# Shaping a minibinder against a TF-B3 domain-containing protein

The binder covered a largely hydrophobic stretch of strands and loops near the C-terminus of its target, a TF-B3 domain-containing protein from Morus notabilis. A minibinder of 66 residues, it met this surface with three helices.

Target sequence: MADCARPPCYGKTLSPDDVKDKFHVPSNWVGTLFPNLEQDSELPIQVRDQAGSERQFVMKTRSGDYLKAVFQRRGWHKFVKDFDLREGETVYFWKEAVGGRDIMRVQVRDEPQFVQLFGVHLVMPNE

Starting binder sequence: SERFRREKRENLRLMAREAERARKRGKPRSAGAYRRIYDIIAAAGSAEEALRKIKEHIPEFARSLQ

Predicted structure:
Amino acid sequence: MADCARPPCYGKTLSPDDVKDKFHVPSNWVGTLFPNLEQDSELPIQVRDQAGSERQFVMKTRSGDYLKAVFQRRGWHKFVKDFDLREGETVYFWKEAVGGRDIMRVQVRDEPQFVQLFGVHLVMPNE
Amino acid sequence: SERFRREKRENLRLMAREAERARKRGKPRSAGAYRRIYDIIAAAGSAEEALRKIKEHIPEFARSLQ
Repeated sequence: MADCARPPCYGKTLSPDDVKDKFHVPSNWVGTLFPNLEQDSELPIQVRDQAGSERQFVMKTRSGDYLKAVFQRRGWHKFVKDFDLREGETVYFWKEAVGGRDIMRVQVRDEPQFVQLFGVHLVMPNE
Repeated sequence: SERFRREKRENLRLMAREAERARKRGKPRSAGAYRRIYDIIAAAGSAEEALRKIKEHIPEFARSLQ
């Protein structure tokens, strides 16, 4: 396939609700980018942002709706404030393999720039 | 191996081209990041070593571009 994107990159344009409080996880990200959750459970997701900082977003499902997940305000809203994110801007998530394990990555505004080195896709820093 | 040497040459050319492209676009920090990756590849004895070192340094490159 001409798209050699080994790690699928998932982008979402932020709604007003996403920036005010909790990030509403698109349903098609659950079971693909993020694991399925048990009802009424929380899953801390370790994420590395484009500045190289480690962050934790706590994903929680809502009772009675297994595909409706959010990142709780704590962690997420600090990320929103740190990057001055506003509605209409886009966030991108993808998994990156490092040393045989996956690291969740997040980047704001610009789609990540991938280069392929030695058959491996790497995300290059943007100015 | 012969495959590694071929891939190394190809990736060095790619990094040099990307560094020059970034420089011409007035993006000296990006150009610097590509040049540093070039140096990592040039010094590596294997693809696994090169990739490991690049991945270790990408967060530092990202911080320098902020």

At one end of the site, the target's Leu117 and Phe118 were surrounded by side chains from all three binder helices. Further along, the target's Leu122, Met124 and Pro125 lay against helices 2 and 3, and its terminal Glu127 reached the beginning of helix 2.

Each variant introduced one binder mutation into the best design so far, and the mutation was carried forward only if the variant ranked better. All structures and effects were computed, by predicting each complex and evaluating its interface, rather than measured.

## Helix 3 and the beginning of helix 2

The mutation P59Y, in helix 3, had a positive predicted effect and was carried forward. Pro59 had made no consistent contact with the target, whereas Tyr59 rested on the target's Gly52, although the binder's Lys27 lost touch with the target's Glu127. Glycine leaves its backbone exposed, which probably suited a flat aromatic ring. Removing a proline may also have favored the helix.

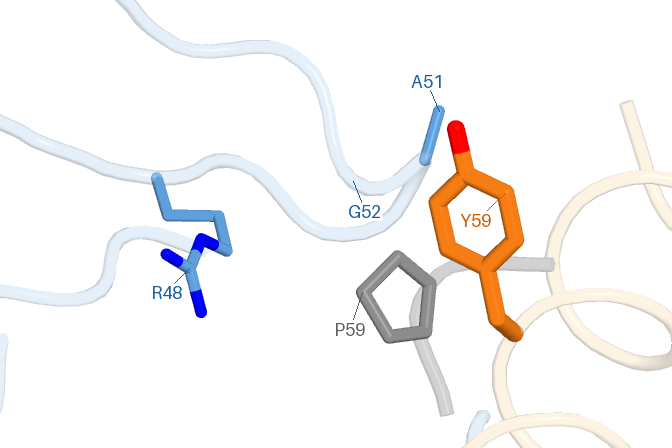
P59Y is shown with the old side chain in gray, the new one in orange, and the target's Arg48, Ala51 and Gly52 in blue. The close-ups each come from a single predicted structure, whose polar contacts are dashed; the text counts only contacts that most of the models share.

One turn earlier in the helix, K55F left the ranking about the same and was not kept. Lys55 had touched the target's Leu122, and the phenylalanine also reached Glu96, Val98 and Val120. The binder's Tyr59 and Arg63 gained contacts too, but its Arg29 and Ser30 lost their hydrogen bonds to the target's Glu127. Gains in one region may have been offset by losses in another.

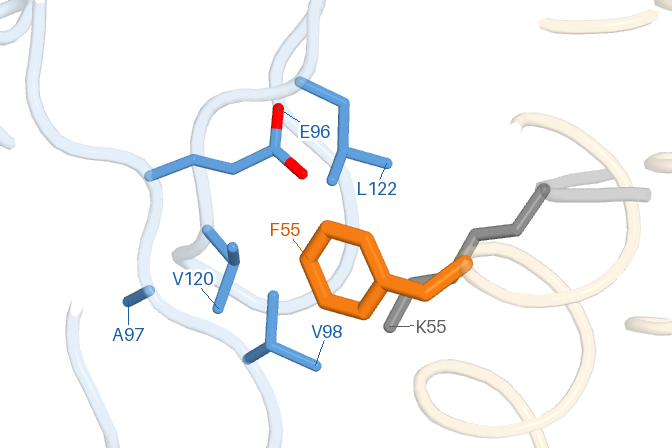
K55F is shown beside the target's Glu96, Val98, Val120 and Leu122.

The variant R29Y, at the beginning of helix 2, ranked level with the best design so far, so Arg29 stayed. Both residues lay against the target's Glu127 and formed a backbone hydrogen bond to it. Such a bond requires no particular side chain, which may explain why the positive charge was dispensable.

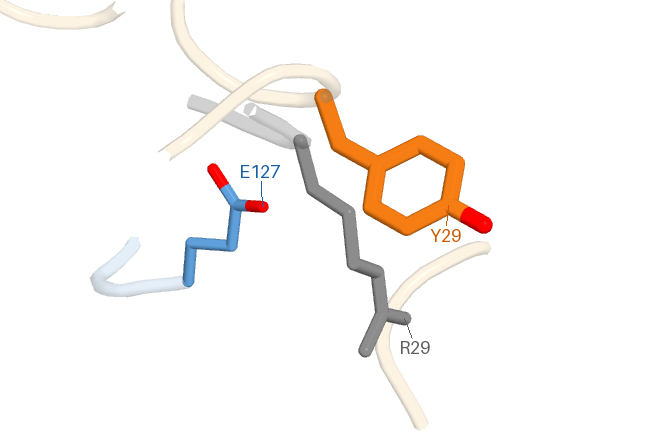
R29Y is shown next to the target's Glu127.

In helix 3, A47L had a neutral predicted effect and was set aside. Alanine already touched the target's Phe118, and leucine found no additional partner. The binder's Lys27 regained its contact with the target's Glu127, without evident benefit.

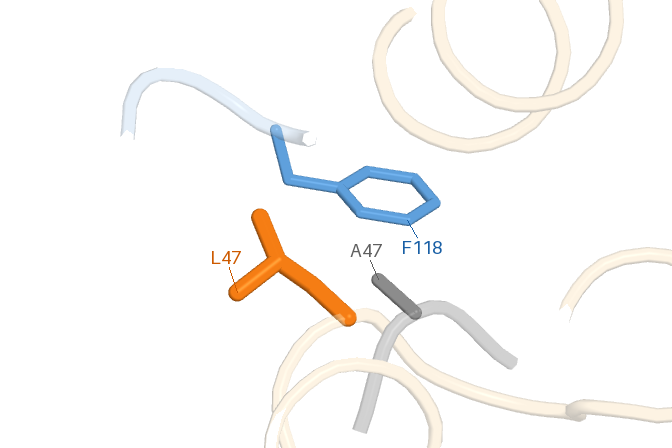
A47L is shown with the target's Phe118.

## Helix 2 and the target's C-terminal tail

The variant A33F, in helix 2, outperformed the best design so far in silico by a wide margin and replaced it. Ala33 had only grazed the target's Met124, while Phe33 lay against both Met124 and Pro125. Methionine and proline both associate well with aromatic rings, so the new side chain probably filled a hydrophobic space that alanine had left open. Elsewhere, the binder's Arg63 gained a hydrogen bond to the backbone of the target's Ala51, while its Phe61 left the target's Met124 and its Arg29 lost the backbone bond to Glu127.

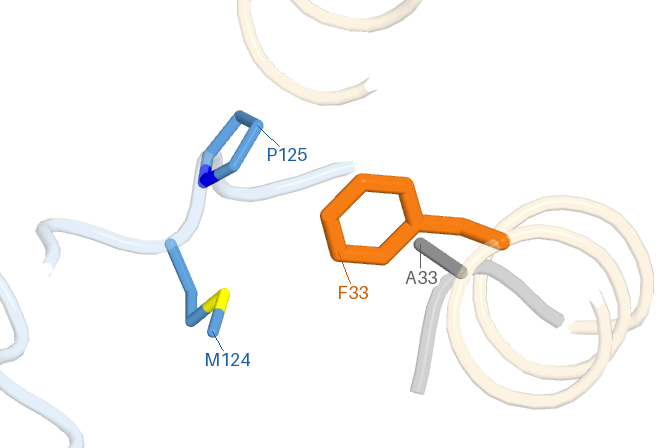
A33F is shown beside the target's Met124 and Pro125.

With Tyr59 and Phe33 in place, S30T made no appreciable difference to the ranking and was dropped. Ser30, in helix 2, already formed hydrogen bonds with the target's Glu127, and threonine extended the network to Asn126. Hydrogen bonds at an exposed chain end compete with water, so the additions may have been worth little.

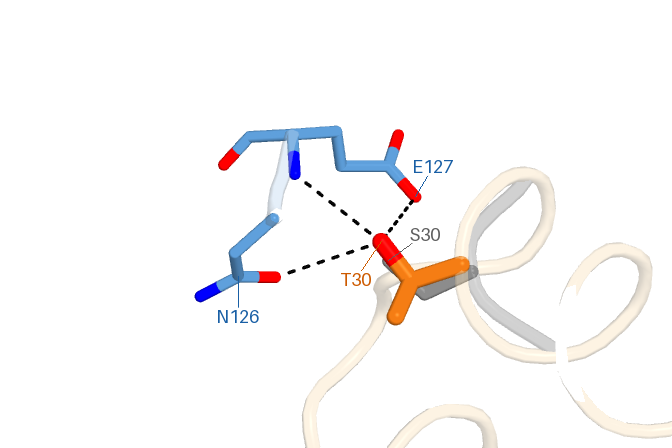
S30T is shown with the target's Asn126 and Glu127.

## Helices 1 and 3 along the target's strands and loops

The predicted effect of N11K, in helix 1, was neutral, and Asn11 was retained. Lysine preserved the contact with the target's Leu117 and added a hydrogen bond to the backbone of Gln116. Other contacts formed nearby, but the binder's Tyr34 and Ala62 parted from the target's Met124 and Pro125, respectively, perhaps cancelling any gain.

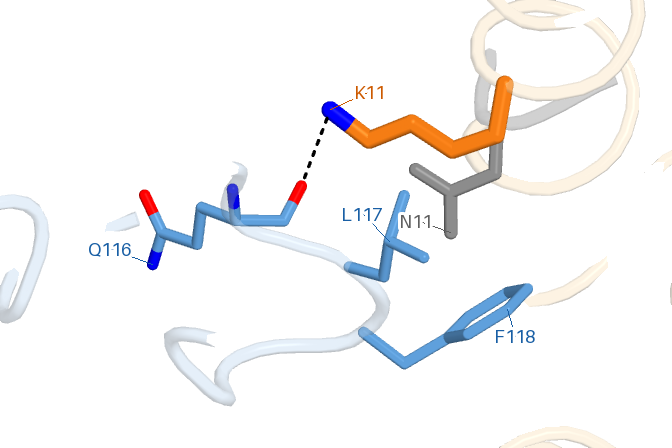
N11K is shown near the target's Gln116, Leu117 and Phe118.

The charge reversal E7K, also in helix 1, ranked about the same as the best design so far and was not adopted. Glutamate and lysine each leaned on the target's Phe118, suggesting that this contact used the hydrocarbon part of the side chain and was indifferent to its charge.

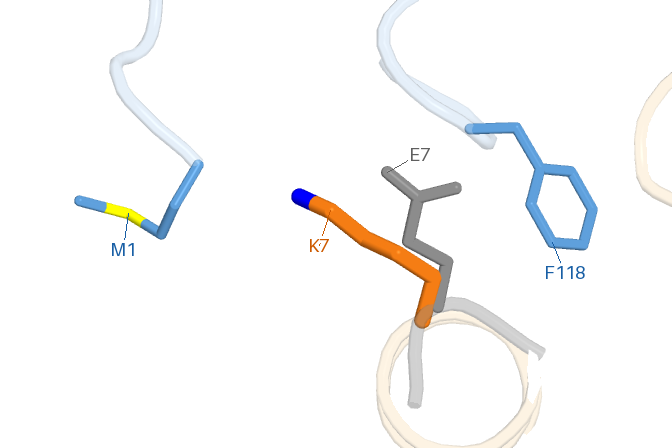
E7K is shown with the target's Met1 and Phe118.

In helix 3, K55G had a negative predicted effect and was rejected. In the best design so far, Lys55 formed a salt bridge with the target's Glu96 and lay along Leu122, and glycine did neither. These losses probably contributed to the decline, as may glycine's low helix propensity.

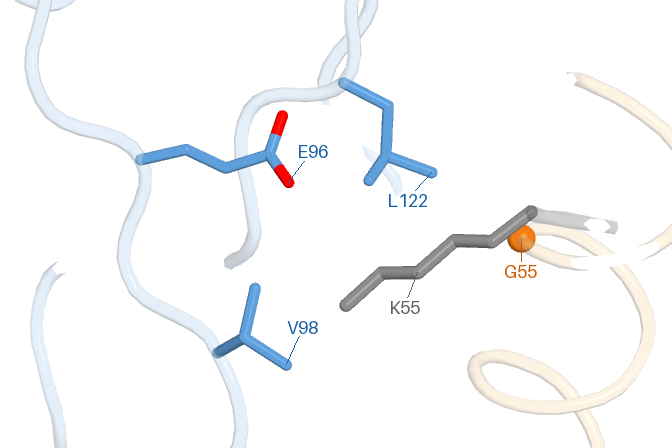
K55G is shown beside the target's Glu96, Val98 and Leu122.

Shortening a helix 1 side chain with L14A left the ranking essentially unchanged, and Leu14 stayed. Leucine had only brushed the target's Val115, Gln116 and Leu117, and alanine made no lasting contact. Apparently there had been little at the interface to lose.

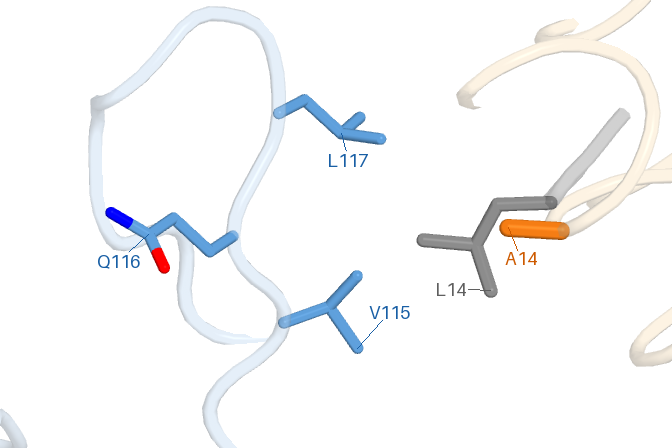
L14A is shown near the target's Val115, Gln116 and Leu117.

The reversion Y59P underperformed in silico, so the tyrosine remained. Proline gave up the contacts with the target's Ala51 and Gly52, and the binder's Arg63 also lost its hold on Ala51. The result agreed with the earlier forward mutation and suggested that Tyr59 helped to seat this end of helix 3.

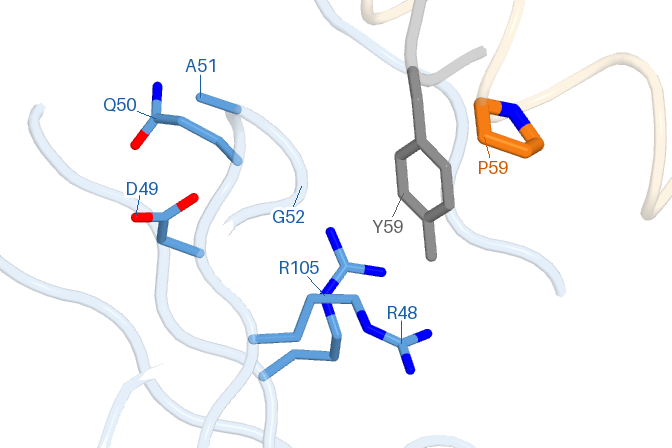
Y59P is shown with the target's Arg48 through Gly52 and Arg105.

The variant I54R, in helix 3, ranked far worse and was discarded. Ile54 had been in contact with the target's Leu117, but with arginine the binder could not be placed reliably on the target, leaving no new contacts to interpret. A plausible cause was that a long, charged side chain disrupted hydrophobic packing, either at the interface or between the binder's helices.

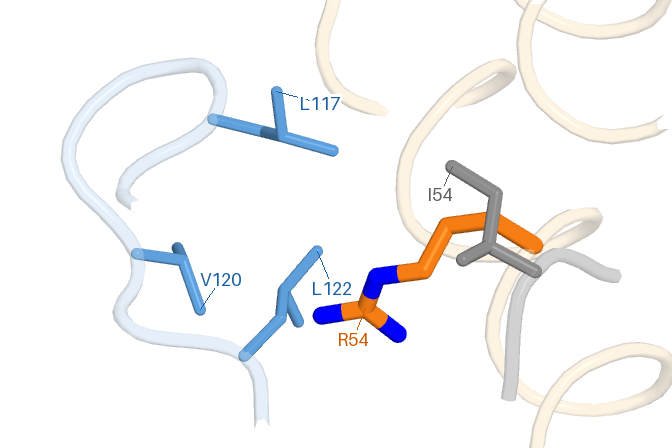
I54R is shown with the target's Leu117, Val120 and Leu122.

Back in helix 1, E7V had a neutral predicted effect and was not carried forward. Valine touched the target's Phe118 as glutamate had, and the binder's Asn11 gained a hydrogen bond to that residue's backbone. Acidic, basic and nonpolar side chains had now served about equally at position 7.

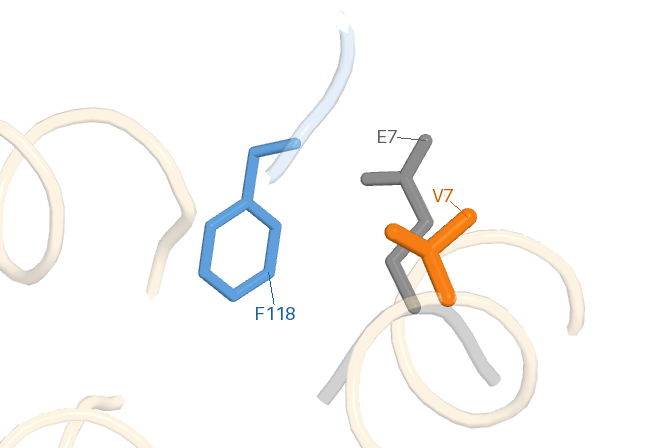
E7V is shown next to the target's Phe118.

The helix 3 mutation K55R had a large positive predicted effect and joined Tyr59 and Phe33 in the best design so far. Arginine kept the salt bridge with the target's Glu96 and the contact with Leu122, while adding a hydrogen bond to the backbone of Ala97 and a contact with Val98. Its broad guanidinium group can engage a carboxylate and a backbone carbonyl at once. Together with the phenylalanine and glycine variants, this suggested that the site rewarded nonpolar contact most when it came with well-placed polar bonds.

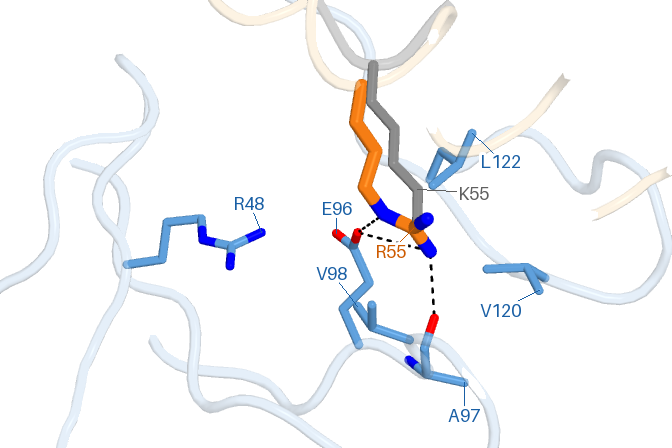
K55R is shown beside the target's Glu96, Ala97, Val98 and Leu122.

One helical turn away, L51Y underperformed by a large margin in silico and was rejected. The binder's Leu51 had touched the target's Phe118 and Val120, but tyrosine retained only Val120. The binder's Arg55 also lost its bond to the target's Ala97 and its contact with Leu122. The bulkier, more rigid side chain seemed to fit poorly and to disturb its neighbor.

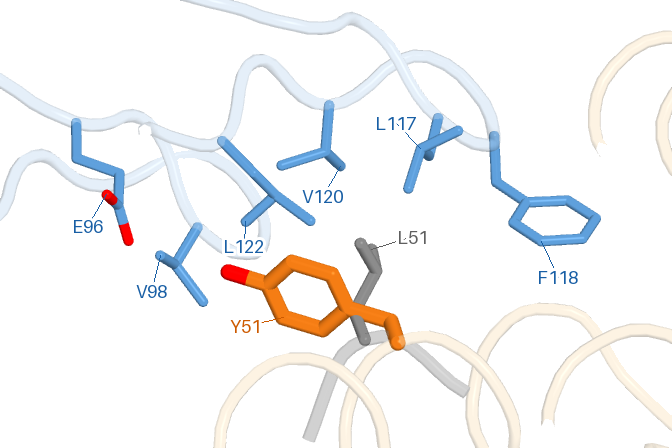
L51Y is shown among the target's Leu117, Phe118, Val120 and Leu122.

When E7K was repeated in the design containing Arg55, the ranking again held steady, and Glu7 stayed. Either side chain rested against the target's Phe118, and no other contacts changed.

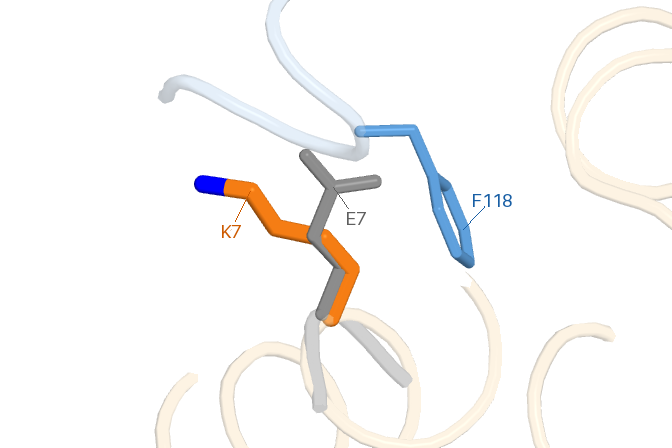
E7K is shown beside the target's Phe118.

## The target's surfaces around Met124 and Gly52

Adding a hydroxyl group in helix 2 with F33Y gave a variant that ranked worse, so Phe33 was retained. Tyrosine still covered the target's Met124 and Pro125 and added a hydrogen bond to the backbone of Val123. However, the binder's Ile58 and Leu65 lost contact with the target's Pro125 and Glu127, respectively. Accommodating the hydroxyl and removing it from water may have cost more than the bond returned.

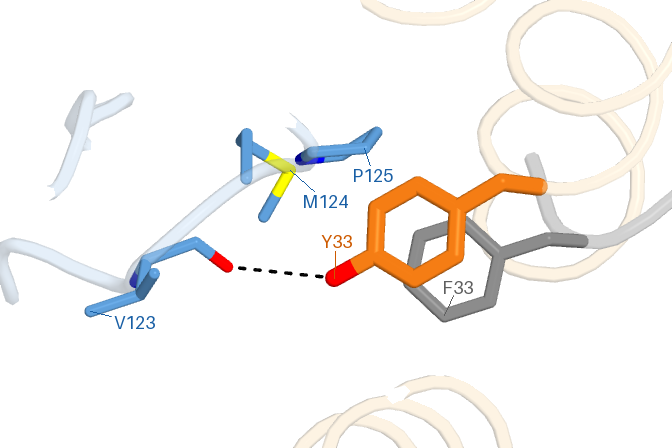
F33Y is shown with the target's Val123, Met124 and Pro125.

The predicted effect of Y59Q, in helix 3, was strongly negative, and the mutation was discarded. By this stage Tyr59 formed a hydrogen bond with the target's Arg48 and lay across Arg48, Ala51 and Gly52. Glutamine scarcely reached Arg48, and the binder's Arg63 let go of the target's Ala51, although its Gln66 made contact there. A flexible amide apparently could not replace the broad face of the ring.

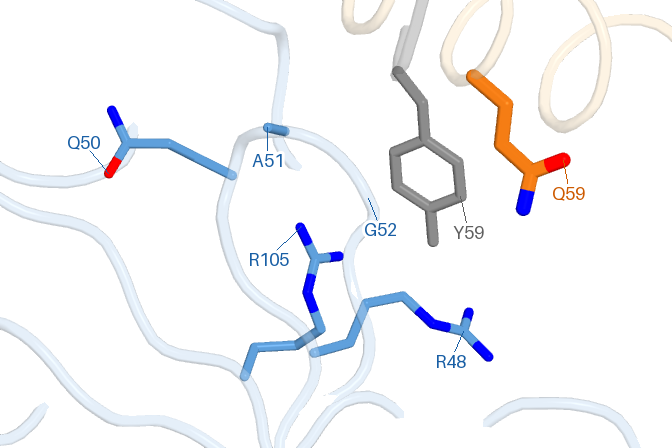
Y59Q is shown near the target's Arg48, Ala51 and Gly52.

At the same position, Y59E ranked worse than the best design so far and was not kept. Glutamate made only glancing contact with the target's Arg48, and the binder's Arg55 and Arg63 lost their hydrogen bonds to the target's backbone. Loss of the ring was again the likely cause. Attraction to Arg48 might have made the decline smaller than with glutamine, but the contacts did not establish this.

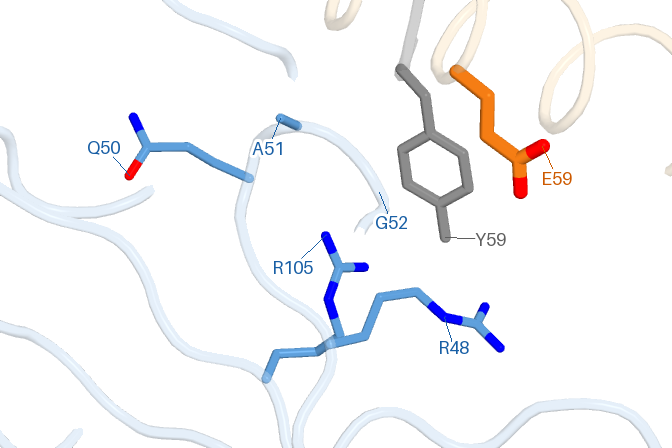
Y59E is shown near the target's Arg48, Ala51 and Gly52.

## The interface as a whole

The best design overall combined A33F, K55R and P59Y. It ranked far better than the starting binder, and its interface was predicted with confidence.

Final binder sequence: SERFRREKRENLRLMAREAERARKRGKPRSAGFYRRIYDIIAAAGSAEEALRKIREHIYEFARSLQ

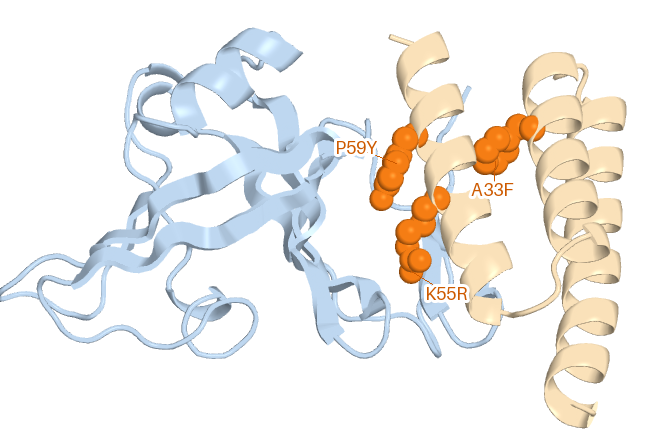
The final complex is shown with the target in pale blue, the binder in pale orange, and the side chains introduced by A33F, K55R and P59Y as orange spheres.

The predictions favored a binder with phenylalanine at position 33 against the target's Met124 and Pro125, arginine at position 55 reaching the target's Glu96 and Ala97, and tyrosine at position 59 across the target's Arg48, Ala51 and Gly52. They also favored keeping the binder's aliphatic Leu51 and Ile54 against the hydrophobic patch formed by the target's Leu117, Phe118 and Val120, although only one alternative was tested at each.

Binder positions 7, 11, 14, 29, 30 and 47 tolerated the mutations tried but gained nothing from them. The changes to avoid, according to the predictions, were arginine at 54, tyrosine at 51 or in place of Phe33, glycine at 55, and loss of the aromatic ring at 59. Extra hydrogen bonds alone were an unreliable guide: predicted binding improved where a side chain reached more of the target's surface while leaving the rest of the interface largely intact.